User: The target is a bacterial lipoyl-binding domain-containing protein, and the binder is a nanobody. Where do they meet?

Target: MAIVEIPAPMTGSIKELLVAVGDSVTEGQELLFLESMKMEIPVESPSAGTITEILVEPPQPVDEGALLIRLEA

Starting nanobody: QLQLVESGGGLVQPGGSLRLSCEASGFTDDSYYDYWYRQAPGKQRELVAFIIGRTTTGYADSVKGRFTISRDNAKNTVYLQMNSLRPEDTAIYYCAKLDVLEGPGERYWGKGTPVTVSS

Folding the sequences together gives this model.
Amino acid sequence: MAIVEIPAPMTGSIKELLVAVGDSVTEGQELLFLESMKMEIPVESPSAGTITEILVEPPQPVDEGALLIRLEA
Amino acid sequence: QLQLVESGGGLVQPGGSLRLSCEASGFTDDSYYDYWYRQAPGKQRELVAFIIGRTTTGYADSVKGRFTISRDNAKNTVYLQMNSLRPEDTAIYYCAKLDVLEGPGERYWGKGTPVTVSS
């Protein structure tokens, strides 16, 4: 079992969460939308696993590198 | 040791094209946030393009329609295709990666590859 941490890819604001704690996700699954650079940027899971924490909620500004989601793979 | 090495920079005339490469070594996963930045003399480093996850890409307004970022995971290489180059694109170009799979996300930088666009 490995803990996977999903950081913000860039500074922006959280637009929409697509998952909840306890959800099973697959590799490439969109977890949330980040608004930045006049775009809605999907943030995808790098692996299959289970969401264990969501540390943000819309509308929330985030800096690049800020932890958004933890999952257990 | 984790390393990013850029290549493909050089001198080119306005309107020309260059393809930059960023070869990664020591990284164990193809699920990274990948970026190209540039820094012109006397200016702050600016984000030029990104590729996130498998297919999500974006570009600074100043390069949209002219530059294309892509990734070849089999070669651990990220590319920046730069077309219709202008003197304003003159800068040192840096690739960067943000690791998303194990531990806190850390930004890794290449050493940079200079690009000069001039007649």

Advisor: The site spans strands and loops. The target offers prolines (P7, P9, P42, P46), a hydrophobic patch (M10, M37, M39, I41) and acidic E44 and E64. Numbering is sequential along each chain, with no antibody scheme. All structures and binding changes here are computed, not measured.

User: Does L to Y at position 101 weaken or strengthen the nanobody's grip?

Advisor: Neither: the predicted grip is essentially unchanged. In CDR3, L101 rests against target P46, while the tyrosine has no reliable placement. The baseline, our best design so far, remains the starting nanobody.

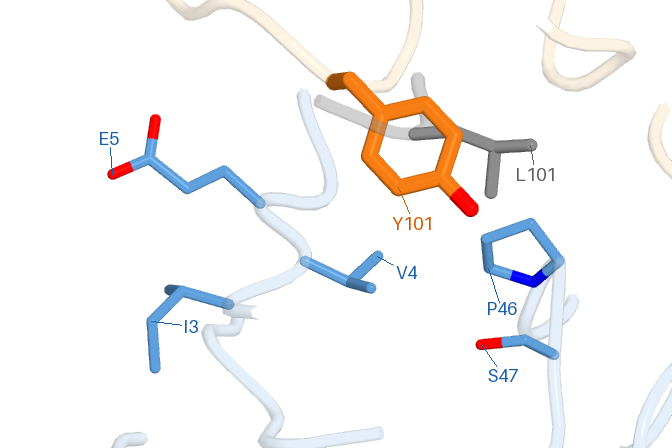
L to Y at position 101, with the old side chain gray, the new orange, and target residues including V4, E5 and P46 blue. These views use one predicted model apiece and draw its polar contacts as dashes; the text goes by what most predictions agree on, which may be fewer bonds.

User: Will the target be bound less tightly after F to Y at position 50?

Advisor: Yes, less tightly, by prediction. F50 in CDR2 nestles among target M10, M37, M39 and I41. The mutant's pose is uncertain, but a hydroxyl may be costly to bury there.

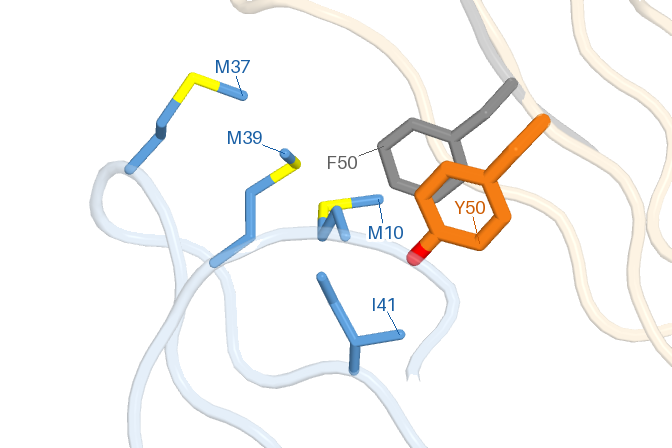
F to Y at position 50, beside target M10, M37, M39 and I41.

User: Judge the mutant with Y to W at position 33, L to W at 98 and R to Y at 107: does binding drop?

Advisor: Yes, predicted binding drops. Binder Y33 and L98 meet target P7, and binder R107 forms a salt bridge with target E64. With no dependable mutant structure, the cause stays open.

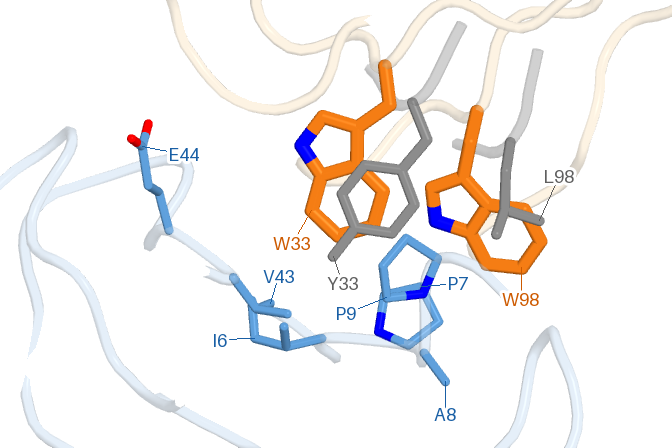
Y to W at position 33 and L to W at 98, near target P7 and P9.

User: Is Y to W at position 33 alone predicted to improve on the baseline?

Advisor: No, it is a step backward. Y33 in CDR1 lies against target P7 and P9 and hydrogen-bonds to the P7 backbone. Tryptophan's placement is unclear, but it probably cannot reproduce that fit.

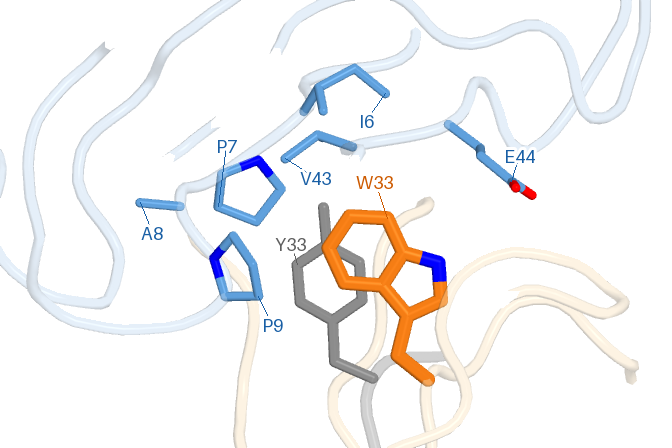
Y to W at position 33, near target P7, A8 and P9.

User: Do R to N at position 54, G to R at 58 and Y to V at 59 weaken or strengthen the grip?

Advisor: They are predicted to weaken it. Binder R54 hydrogen-bonds through its backbone to target E44, while binder G58 and Y59 graze target M39. The new contacts are too uncertain to explain the loss.

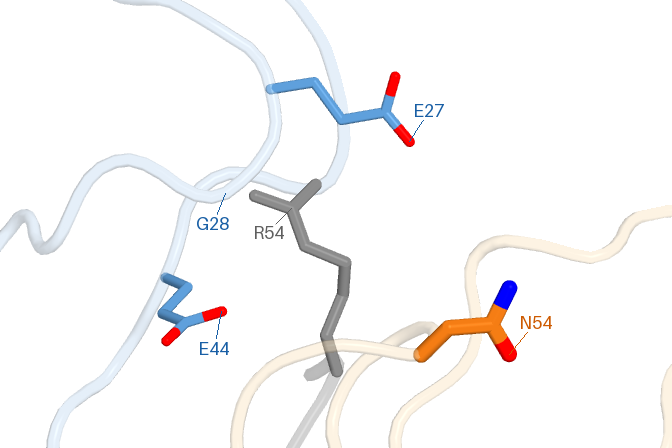
R to N at position 54, near target E27, G28 and E44.

User: Will binding be looser after T to M at position 56, V to I at 100 and G to Y at 103?

Advisor: Yes, it is modelled as looser. Binder T56 meets target P42, binder V100 meets target P7 and P46, and binder G103 brushes target E5. All three grow, so crowding is plausible, though no clear pose confirms it.

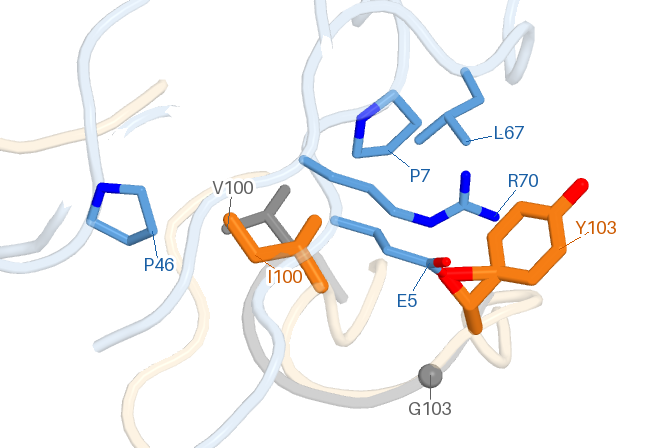
V to I at position 100 and G to Y at 103, near target E5, P7 and P46.

User: Judge R to L at position 54: does binding drop?

Advisor: No, predicted binding climbs sharply, and this mutant becomes the baseline. Leucine keeps the backbone bond to target E44 and settles against target G28, where the missing side chain may leave room for a nonpolar group. Elsewhere, binder G105 gains a backbone bond with target G65, although some packing is lost, including binder Y35 against target P9.

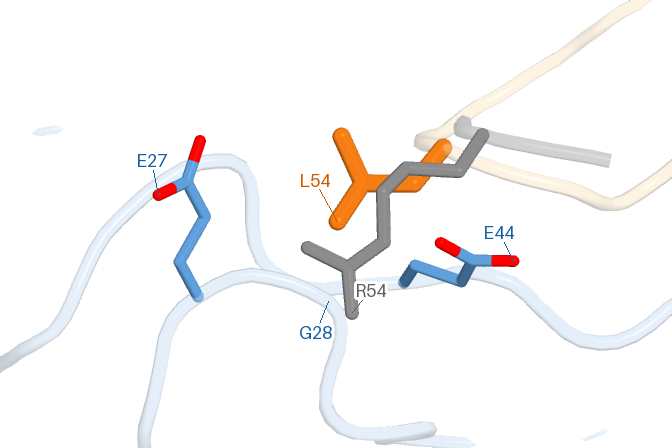
R to L at position 54, near target E27, G28 and E44.

User: Are S to V at position 31, L to M at 98 and L to V at 101 a predicted improvement on this baseline?

Advisor: No, a step backward. Binder V31 reaches target P46, binder M98 adds target G65, and binder V101 skims target E5. However, binder Y32 loses target E27 and P46, and binder F50 loses target M37, which may outweigh the gains.

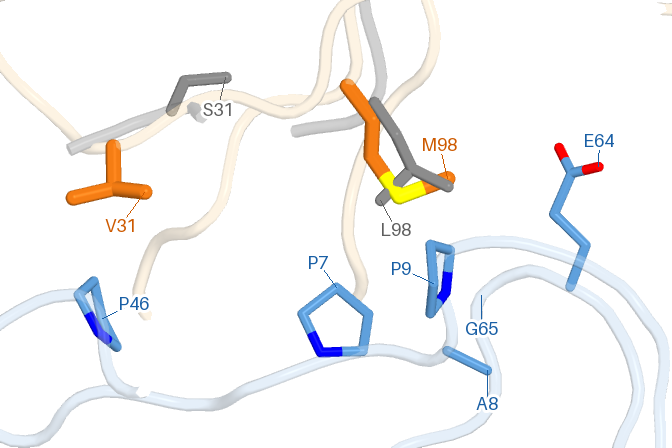
L to M at position 98 and S to V at 31, with target P7, P46, E64 and G65.

User: Does Y to V at position 32 weaken or strengthen the grip?

Advisor: It greatly weakens the predicted grip. Binder Y32 hydrogen-bonds to target E27 and leans on target P46. Valine cannot be placed reliably, but it lacks both the hydroxyl and the reach.

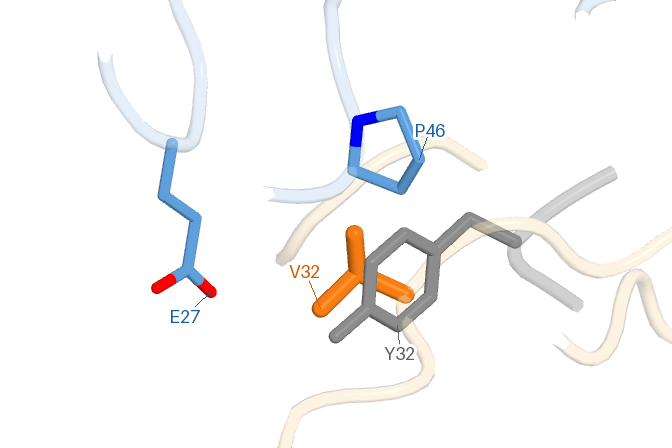
Y to V at position 32, with target E27 and P46.

User: Will the target be held less tightly after L to I at position 54?

Advisor: Yes, less tightly in the prediction. Isoleucine loses leucine's contact with target G28 and the backbone bond to target E44. These side chains are isomers, so branching nearer the backbone probably spoils the fit.

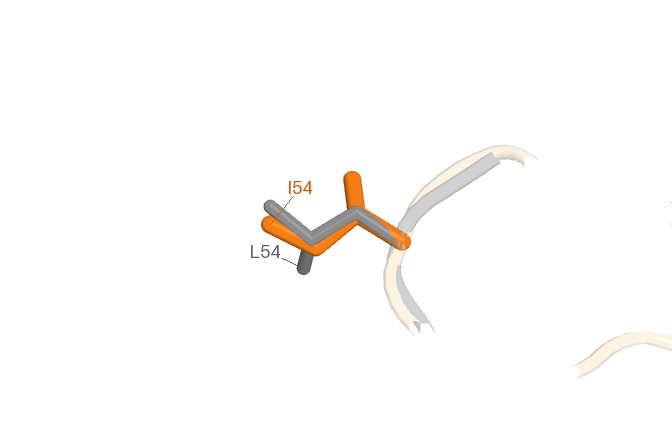
L to I at position 54, with the old binder laid onto the new pose and no target residue close enough to draw.

User: Judge D to S at position 30, I to L at 52 and L to M at 98: does binding drop?

Advisor: No, computed binding climbs greatly, making this the baseline. Binder S30 gives up target P46, binder L52 keeps target P9 but leaves I41, and binder M98 adds target G65 to P7 and E64. Binder T55 gains hydrogen bonds to target E44, while binder Y32 releases target E27 and P46. No single edit earns the credit, and M98 also appears in an earlier, losing mutant.

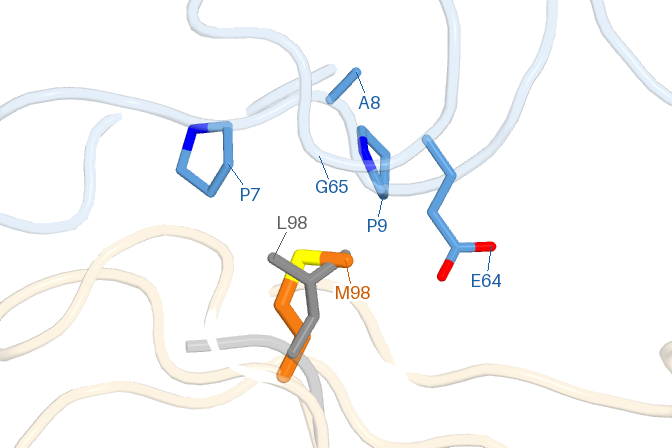
L to M at position 98, near target P7, E64 and G65.

User: Is Y to L at position 33 predicted to be an improvement?

Advisor: No, a large step backward. Leucine still touches target P9 but loses both the packing and the hydrogen bond at P7, suggesting that tyrosine's ring and polar tip work together.

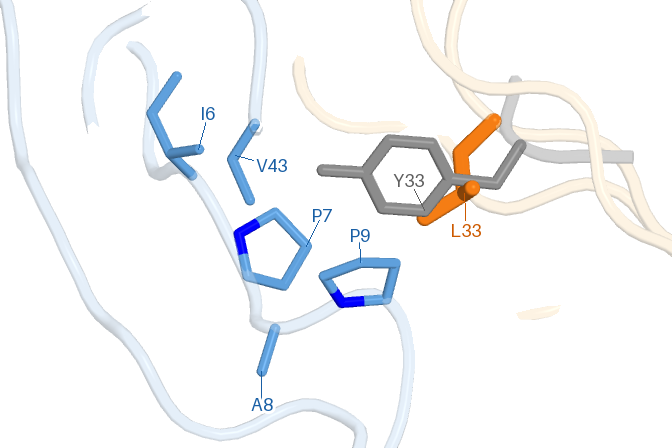
Y to L at position 33, near target P7 and P9.

User: Do S to I at position 31, Y to R at 33 and T to I at 55 weaken or strengthen the grip?

Advisor: They weaken the modelled grip severely. Binder I31 meets target P46, and binder R33 retains tyrosine's contacts with target P7 and P9. But binder I55 loses threonine's bonds to target E44, and binder T56 loses its backbone bond there, a plausible contributor.

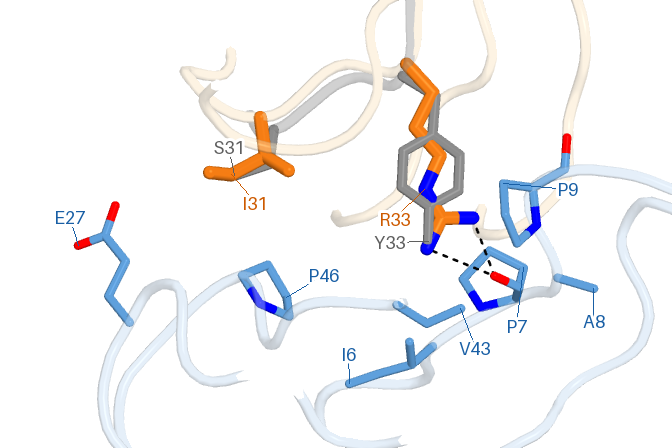
Y to R at position 33 and S to I at 31, near target P7, P9 and P46.

User: Will binding be looser after Y to F at position 59, P to K at 104 and R to Y at 107?

Advisor: Yes, looser, by prediction. Binder position 59 stays peripheral, while K104 loses proline's contacts with target E5 and P7. Binder Y107 trades the salt bridge to target E64 for a hydrogen bond and packing. Either loss could matter.

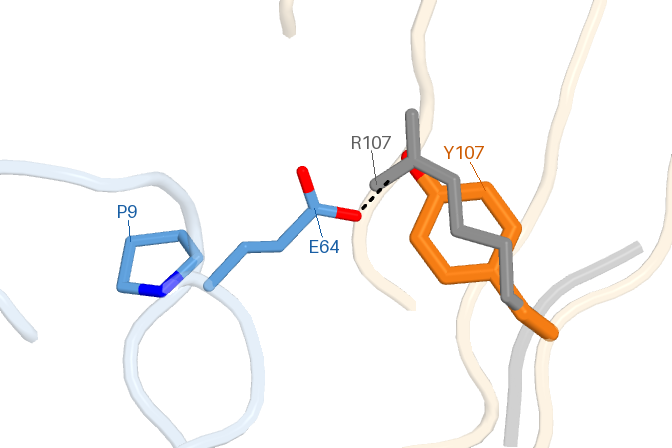
R to Y at position 107, with target P9 and E64.

User: Judge F to L at position 50: does binding drop?

Advisor: Yes, predicted binding drops steeply. No trustworthy pose emerges, but leucine may be too small to cover target M10, M39 and I41 as the ring does.

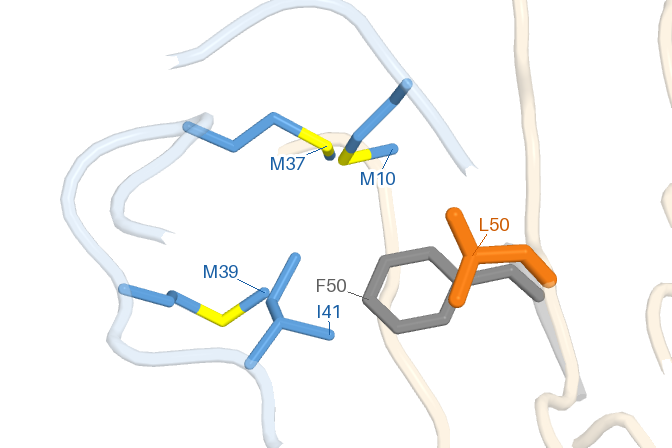
F to L at position 50, beside target M10, M37, M39 and I41.

User: Are F to M at position 50, T to K at 55 and L to F at 101 predicted to improve on the baseline?

Advisor: No, they are a major step backward. Binder M50 keeps target M10 and I41 but loses M39, and binder K55 holds target E44 by its backbone alone. Binder F101 leaves target P46 and gains A2 and a backbone bond to E5, apparently too little compensation.

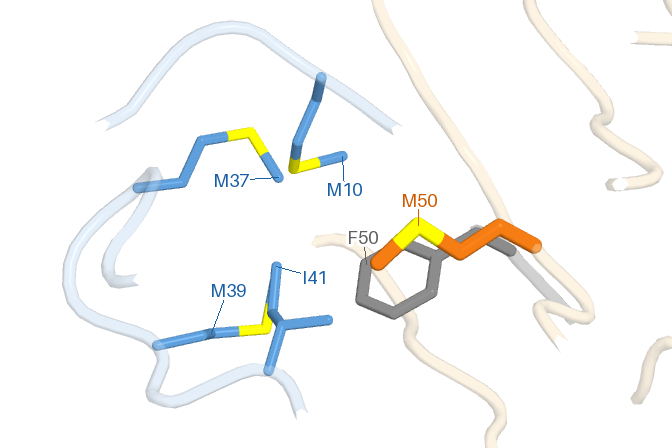
F to M at position 50, beside target M10, M37, M39 and I41.

User: Do Y to F at position 33, L to V at 52 and L to N at 54 weaken or strengthen the grip?

Advisor: They are expected to weaken it greatly. Binder F33 has no hydroxyl for target P7, binder V52 has less reach toward target P9, and binder N54 replaces the leucine lying against target E27 and G28. The pose is unresolved, so these are only possible causes.

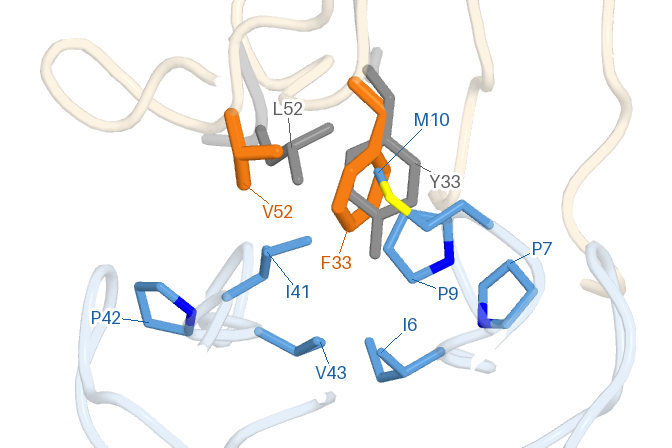
Y to F at position 33 and L to V at 52, near target P7, P9 and I41.

User: Which design is best overall?

Advisor: The one carrying D to S at position 30, I to L at 52, R to L at 54 and L to M at 98. It is predicted to bind far better than the start, with a confidently modelled interface.

Final nanobody: QLQLVESGGGLVQPGGSLRLSCEASGFTDSSYYDYWYRQAPGKQRELVAFILGLTTTGYADSVKGRFTISRDNAKNTVYLQMNSLRPEDTAIYYCAKMDVLEGPGERYWGKGTPVTVSS

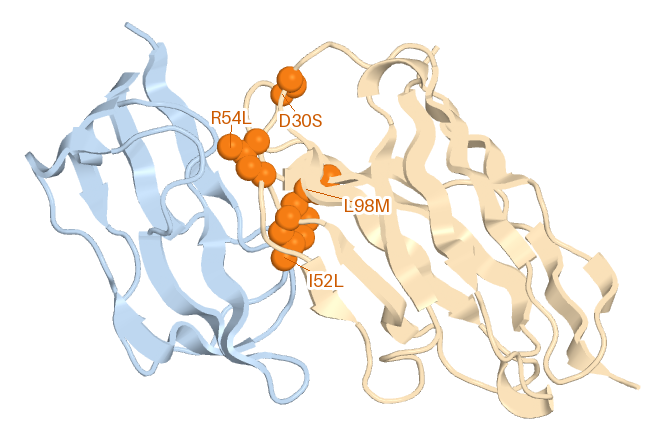
The whole final complex, with the target pale blue, the binder pale orange and side chains that differ from the start as orange spheres.

User: What does this target want from a binder?

Advisor: The predictions favor tyrosine at binder position 33, covering target P7 and P9 while bonding to the backbone, and phenylalanine at binder position 50 for the methionine-rich patch. Leucine at binder position 54, against target E27 and G28, is the only edit shown to help by itself.

The favored interface also pairs binder T55 and T56 with target E44, binder R107 with target E64, and binder Y35 with the target P9 backbone. Binder L52, M98, V100 and P104 supply nonpolar contact with the target's prolines. None of these is tested alone.

The predictions argue against tryptophan or leucine at binder position 33, tyrosine or leucine at 50, isoleucine at 54 and valine at 32. Combinations that replace the binder's threonines facing target E44, or its arginine facing target E64, are also best avoided.